Reading the binding site of a DUF4878 domain-containing protein, one variant at a time

What stands out on this target is a pair of neighboring acids, an aspartate and a glutamate, on one of its strands. The target is a DUF4878 domain-containing protein from a Poribacteria bacterium, and the binder is a 93-residue helical minibinder.

Target sequence: MNMKSRYLLLLTLLVFACSNRNSPRAVSEDFIYNYYQRADQAAALLLSHGLAAQKLEDEIVRVSEVREPGQQFDEVPNMTYQPLGTEEDEAHVLFNYQLTIKISDTTTHTRKVVIQTEQINGRWKVVNFDEY
Starting binder: MDEKEKEEFKGIVKIYFANPRLGLLAFQGVAEEAPPEDRPLYHQAFLEELKKTGNPIPEVREKILDFFRKHGVSEDDEELIKKAKEYFFPDEQ

The two are predicted to dock like this:
């Protein structure tokens, strides 16, 4: 196998790896990363449909009232998550996670989140989310 | 208020402006550990940290202050958080 064939094989593997992000679990984890860990409502909106998208659009409007245009957060919330379980029916896959939120050097709190996914036109999307 | 509580409220305010839903959950977590009789003090401390650390638009700051004036004497943190969610995210309730 020559050098050019190695690069073509590696490039092909990269394309296949990218296509695997269209699953309920991958979409829910990408949602947690963008919405909770990165505080990036616009990136989370791209993963969303239905009620989740409406919640995010409304949130984006409300936070724009307090943020400067182009504001970046130097310190995003320190948050980690742990899977708690999955519930599935014909139309939906629901993911339960425990969020651990670092508030200060000495204080953390945990909360639960549920993320509901559904396949929309061949693409998995977050259709609802909530916290307890 | 001691230095631990100050750092907690600073953390909650930073979280709130990054992600309001997560900020309200963080506030609930801190308030749940306090005796119920101290909760009005926690509400006032949170408002003071908002004033110090960055509410860049006076109209939105007044909405937050108005919320806490209306609900700042609550003995039930879950009721306060429910009311905060209803005020800031009315279409989700």

The acids are the target's D130 and E131, with F129 beside them. Other strands offer a greasy patch (I101, I103) and a polar stretch (T107, H109, R111). Loop residues F73, V76 and P77 add more greasy surface, and helices supply Y35, R62, V63 and V66. In the starting model, the binder's helices 1 and 2 made most of the contacts: R21 paired with D130 and E131, E32 with R111 and K14 with E75, while I12, I15, L22 and A26 covered the greasy strands. The structures and the binding effects below are all computed; they are plausible, but nobody has measured them. Each variant was built on the template, meaning the best design up to that point.

1. In simulations of the complex with the target, the F17M + A18I variant was predicted to bind less favorably than the template, so the template stayed as it was. Both positions are at the end of the binder's helix 1. F17 had packed on the target's V66, and the backbones of F17 and A18 had hydrogen-bonded to the target's R67, A18's also to Q41. The variant gave no reliable placement on the target, so there are no new contacts to explain the drop.

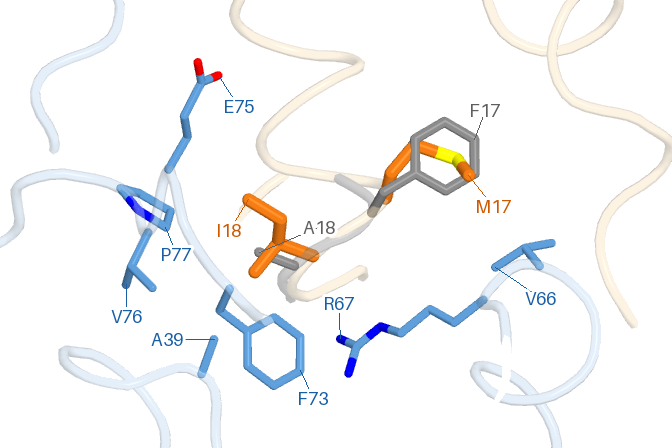
Close-up of F17M and A18I near the target's V66, R67, F73 and P77, with the old side chains in gray, the new ones in orange and the target's residues in blue. The close-ups each come from a single predicted structure, whose polar contacts are dashed; the discussion ignores those that don't recur across predictions.

2. L22F + L25F likely makes the binder, relative to the template, a much looser one, and it was not kept. Both leucines sit on helix 2. L22 had packed on the target's P77 and I101, and L25 on R111 and E131. The model could not settle on a pose for the variant. Phenylalanine is greasy too, so bulk is the likelier problem, though the two mutations can't be separated.

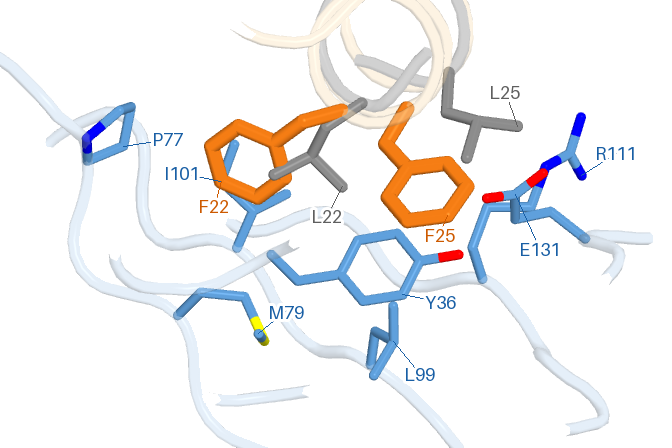
Close-up of L22F and L25F near the target's P77, I101, R111 and E131.

3. The effect of R21L + F88N on binding was predicted to be strongly detrimental, and the template was unchanged. R21, early in helix 2, had formed salt bridges with the target's D130 and E131 and packed on Y35 and F129. F88, in the last helix, had offered a backbone hydrogen bond to the target's R62. No dependable pose came out. Leucine can't answer two acids with a positive charge, which probably contributed.

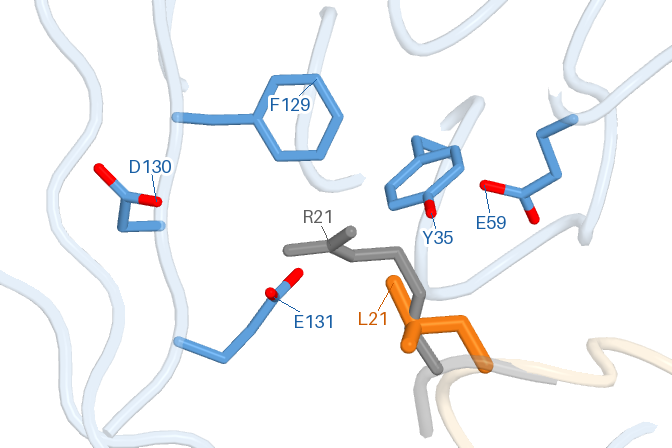
Close-up of R21L near the target's Y35, F129, D130 and E131.

4. If the binder is given A18L + E33D, it will likely bind the target better, and this pair became part of the template. The backbone of residue 18 kept its hydrogen bonds to the target's Q41 and R67, while the new leucine side chain packed on F73, V76 and P77. On helix 2, E33 had made only slight contact with the target's H109; D33 hydrogen-bonded to it. Covering greasy surface probably helped, but the share due to each mutation is unknown.

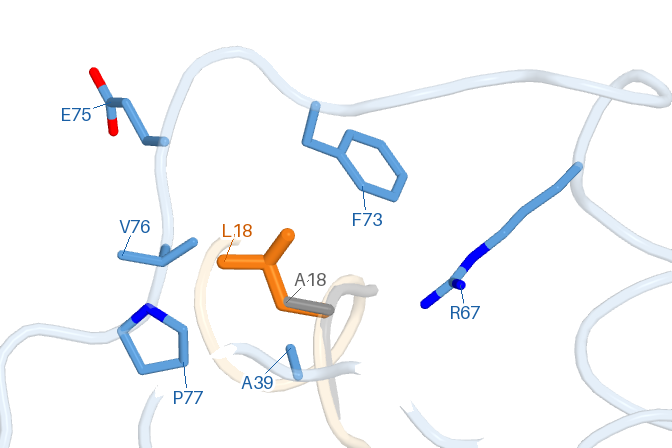
Close-up of A18L near the target's F73, V76 and P77.

5. Owing to R21H + K63E, the complex was predicted to weaken greatly, so neither mutation was kept. H21 held on to the target's E131 with a hydrogen bond but lost the salt bridges and the packing on Y35 and F129. K63, on helix 4, had sat close to D130 and E131; E63 paired with the target's R62 instead. The likely cost is positive charge removed from beside the two acids, at both positions at once.

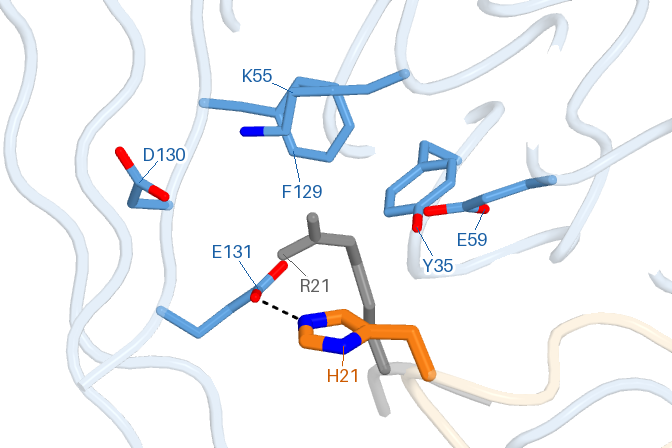
Close-up of R21H near the target's Y35, F129, D130 and E131.

6. Binding of the target after I15T + R21P was predicted to deteriorate sharply, and the template stood. I15, on helix 1, had packed on the target's I103, and R21 had its usual pairing with D130 and E131. The variant had no trustworthy pose. Threonine is smaller and more polar than isoleucine, and proline carries no charge, so both swaps plausibly gave something up.

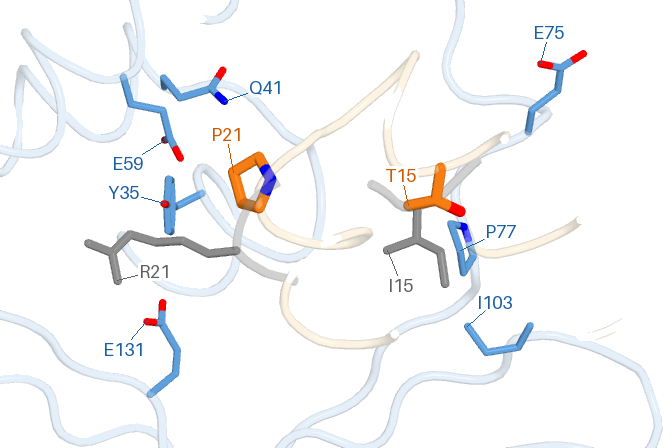
Close-up of I15T and R21P near the target's P77, I103 and E131.

7. In simulations of the complex with the target, the Q28K + L41F variant was predicted to bind less favorably than the template and was dropped. Residue 28, on helix 2, only grazed the target's R111 before and after. Residue 41, on helix 3, had no lasting contact with the target either way. Placing a lysine near an arginine may add some repulsion. The backbone hydrogen bond from F17 to the target's R67 also disappeared.

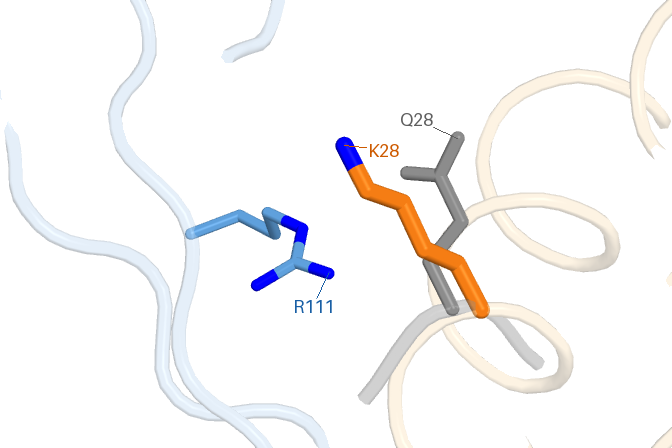
Close-up of Q28K near the target's R111.

8. E8D + F17K likely makes the binder, relative to the template, a tighter one, and both mutations were carried forward. On helix 1, E8 had hydrogen-bonded to the target's T107; the shorter D8 kept that bond and added one to S104. F17 had packed on the target's R67 and F73, while K17 made only light contact with V63 and R67. The extra hydrogen bond is the more visible gain, but the two mutations came together, so neither can claim the credit.

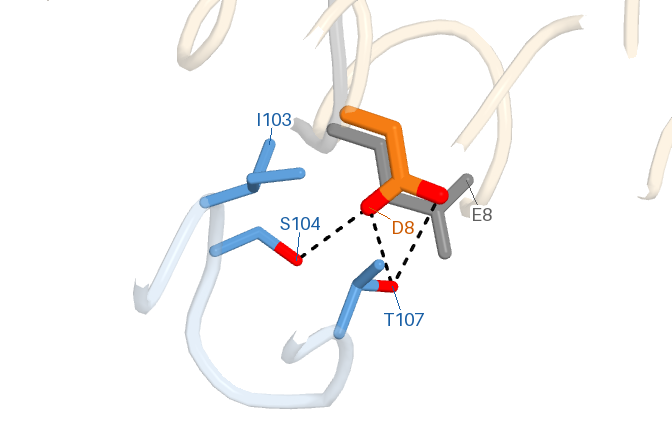
Close-up of E8D near the target's S104 and T107.

9. The effect of H43F + P56E on binding was predicted to be about neutral, so the template was left alone. H43, on helix 3, had no steady contact with the target, and neither did F43. In the loop before helix 4, P56 and then E56 just brushed the target's R62. With so little contact at either site, a small effect is unsurprising.

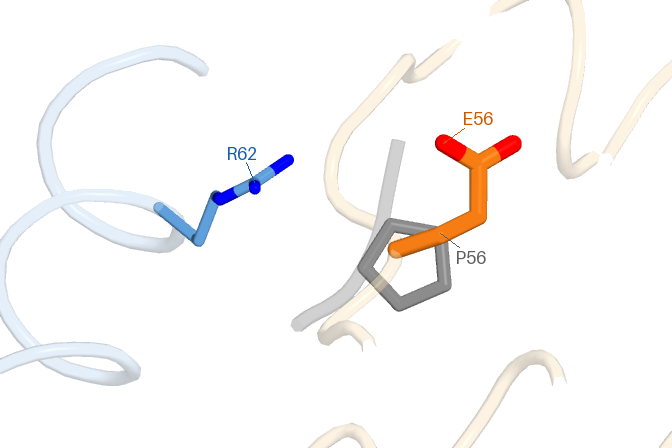
Close-up of P56E near the target's R62.

10. If the binder is given D8E + L18N, it will likely bind the target much worse, and the template kept D8 and L18. E8 still hydrogen-bonded to the target's T107 but lost S104. N18 kept the backbone hydrogen bonds and gained a side-chain one to R67, yet gave up packing on E75, V76 and P77. A polar amide is probably a poor substitute for leucine against that largely greasy surface.

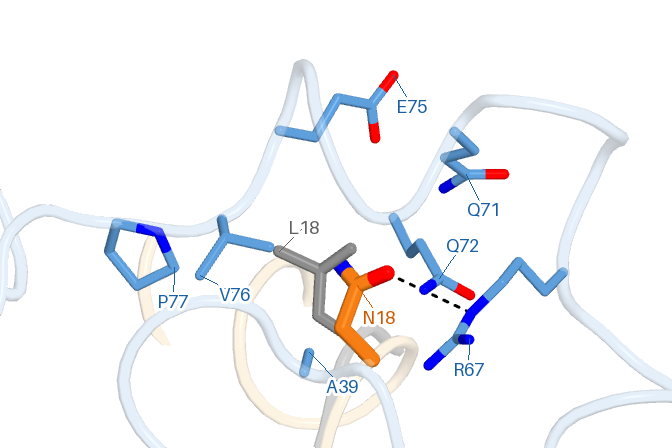
Close-up of L18N near the target's R67, E75, V76 and P77.

11. Owing to D8A + F27L, the complex was predicted to weaken greatly, and the variant was discarded. D8 had hydrogen-bonded to the target's S104 and T107; A8 only skimmed them. F27, on helix 2, had no steady contact with the target, and L27 had none either. Alanine has no polar group to offer the two hydroxyls, which likely explains part of the loss.

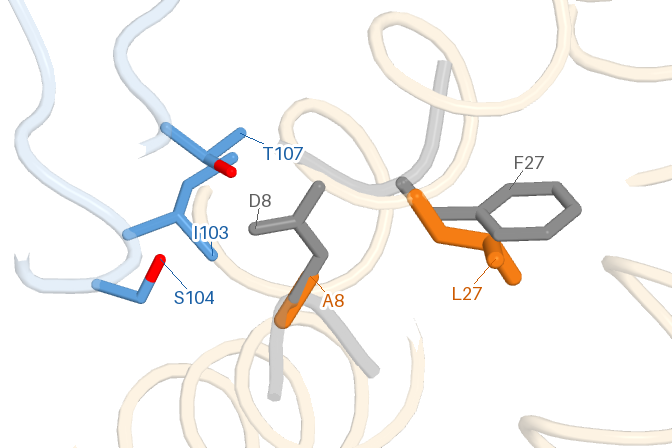
Close-up of D8A and F27L near the target's S104 and T107.

12. Binding of the target after N19L + R21H was predicted to deteriorate, and the template was retained. N19, in the turn between helices 1 and 2, had hydrogen-bonded to the target's Y35, including its backbone; L19 could only pack on Y35 and A39. H21 kept one hydrogen bond to E131 but no salt bridge. Lost polar and charged pairing is the likely reason.

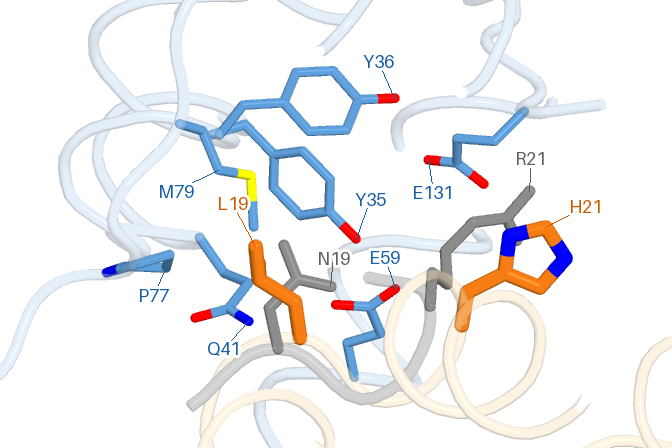
Close-up of N19L and R21H near the target's Y35 and E131.

13. In simulations of the complex with the target, the K4R + Q28N variant was predicted to bind less favorably than the template, which did not change. K4, near the start of helix 1, had hydrogen-bonded to the target's T107; R4 kept only glancing contact with T106 and T107. Residue 28 stayed at the edge of R111 as before. Charge was preserved at position 4, so the lost hydrogen bond is the likelier issue.

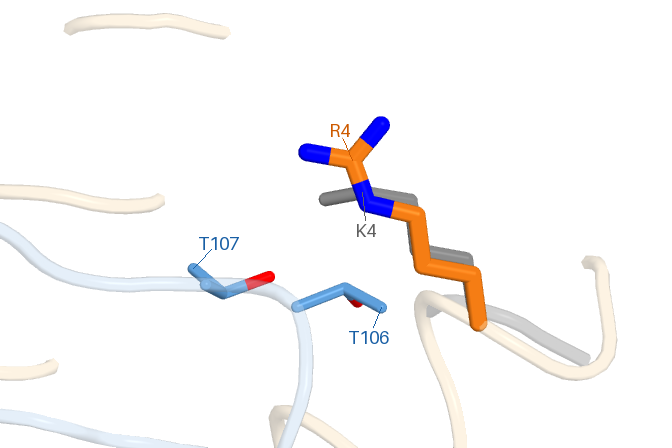
Close-up of K4R near the target's T106 and T107.

14. G54P + E59L likely makes the binder, relative to the template, a looser one, and it went no further. The binder's E59, on helix 4, had formed a salt bridge with the target's K55, though it also sat near the like-charged D130. L59 packed on R62 instead. P54, in the loop, made only faint contact with V66. Losing the K55 pairing probably cost more than easing the D130 repulsion returned.

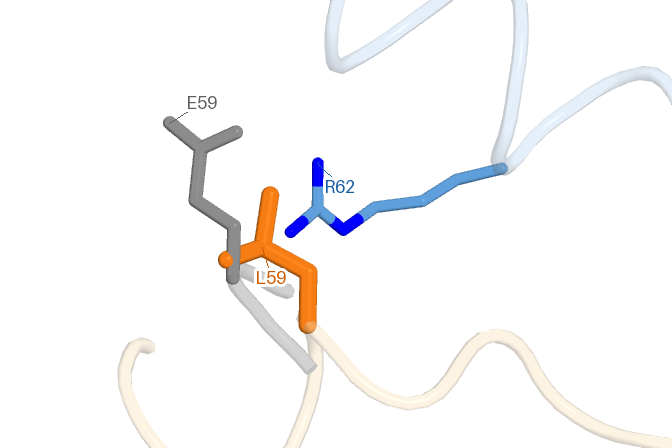
Close-up of E59L near the target's R62, with the old binder laid onto the new pose.

15. The effect of L25Y + G29D on binding was predicted to be strongly detrimental, so the template stayed put. Y25, on helix 2, still packed on the target's R111 and E131 but lost I101. D29, one turn along, gained a salt bridge with R111, while the backbone hydrogen bond from G29 to H109 was lost. N19 also lost its hydrogen bonds to Y35. The new salt bridge evidently did not compensate in the model.

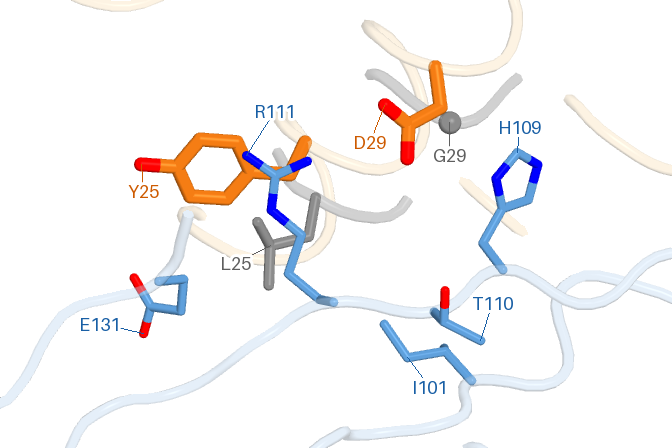
Close-up of L25Y and G29D near the target's I101, H109, R111 and E131.

16. If the binder is given A34M + T53F, it will likely bind the target much better, and the template took on both mutations. Residue 34, in the loop after helix 2, had no steady contact with the target as alanine or methionine. T53, at the end of helix 3, had packed on the target's V66, and F53 touched it only lightly. The contacts do not explain a gain this large.

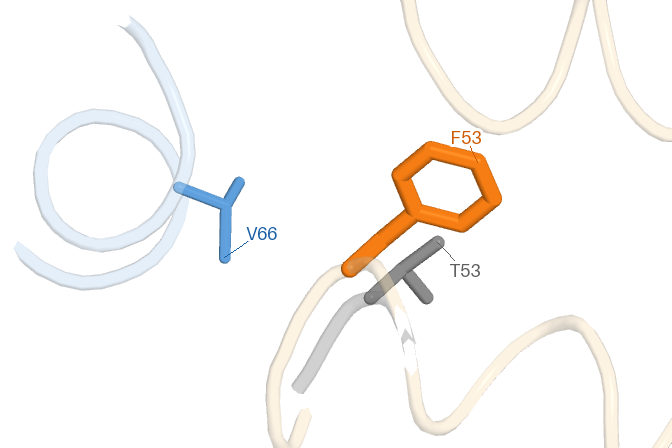
Close-up of T53F near the target's V66.

17. Owing to L18V + P20T, the complex was predicted to stay about as strong as before, so the template was not updated. V18 kept its backbone hydrogen bonds to the target's Q41 and R67 and still packed on F73 and P77, trading V76 for A39. At the start of helix 2, residue 20 made only marginal contact in either form. One greasy side chain replacing another probably explains the small effect.

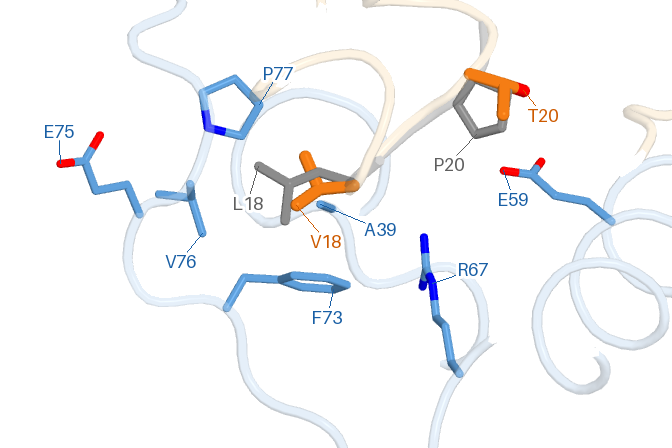
Close-up of L18V and P20T near the target's A39, F73, V76 and P77.

18. Binding of the target after R21Y + L25G was predicted to deteriorate sharply, and the variant was rejected. Y21 packed on the target's K55, E59 and F129 but lost both salt bridges. G25 barely reached R111 and E131, where L25 had packed on them and on I101. Tyrosine brings no positive charge and glycine no side chain, so both losses are plausible contributors.

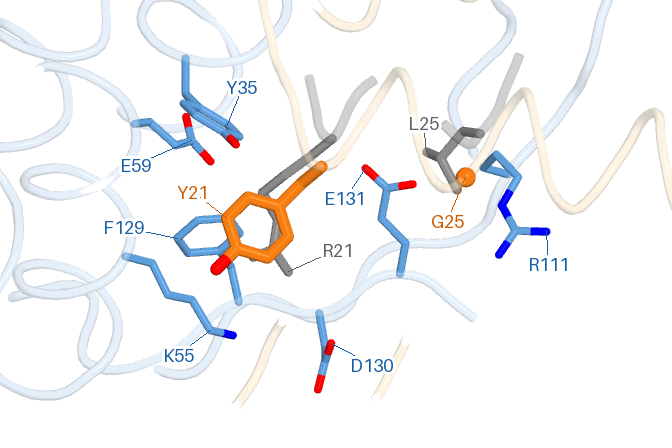
Close-up of R21Y and L25G near the target's F129, D130, E131 and R111.

The overall best is therefore the design from variant 16, carrying E8D, F17K, A18L, E33D, A34M and T53F. It was predicted to bind far better than the starting binder.

Final binder: MDEKEKEDFKGIVKIYKLNPRLGLLAFQGVAEDMPPEDRPLYHQAFLEELKKFGNPIPEVREKILDFFRKHGVSEDDEELIKKAKEYFFPDEQ

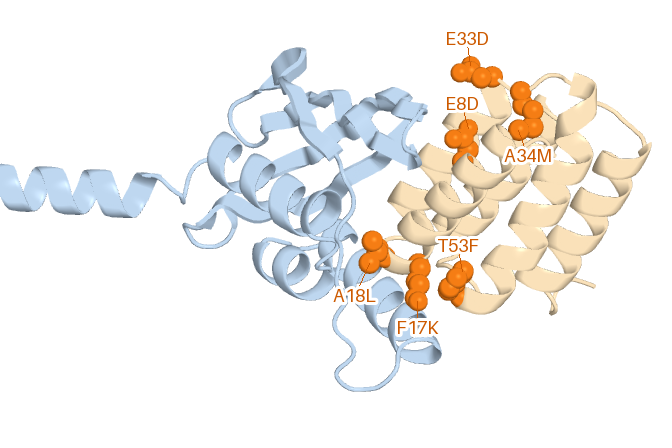
The whole final complex, with the target in pale blue, the binder in pale orange and the side chains that differ from the start as orange spheres.

What does this target want from a binder? The predictions favor an arginine at position 21, facing D130 and E131: leucine, histidine, proline and tyrosine all came out worse there, though always alongside a second mutation. They favor a short acid at position 8 for S104 and T107, again judged only from pairs, and a medium-sized greasy residue at 18 against F73 and P77. Leucine and valine were predicted to be about equal there, asparagine fared badly in a pair, and isoleucine was tested only beside F17M. Leucine also looks best at 25, where phenylalanine, tyrosine and glycine all sat in variants predicted to be much weaker.

With less certainty, the predictions support keeping K4 for T107, N19 for Y35, L22 for P77 and I101, I15 for I103, and the binder's E59 for K55. Things to avoid are removing positive charge near the acids, putting polar groups against the greasy loop and, more tentatively, adding positive charge near R111. The benefit of A34M + T53F is a reminder that a large predicted gain can come without an obvious new contact, and splitting that pair would be a sensible next test.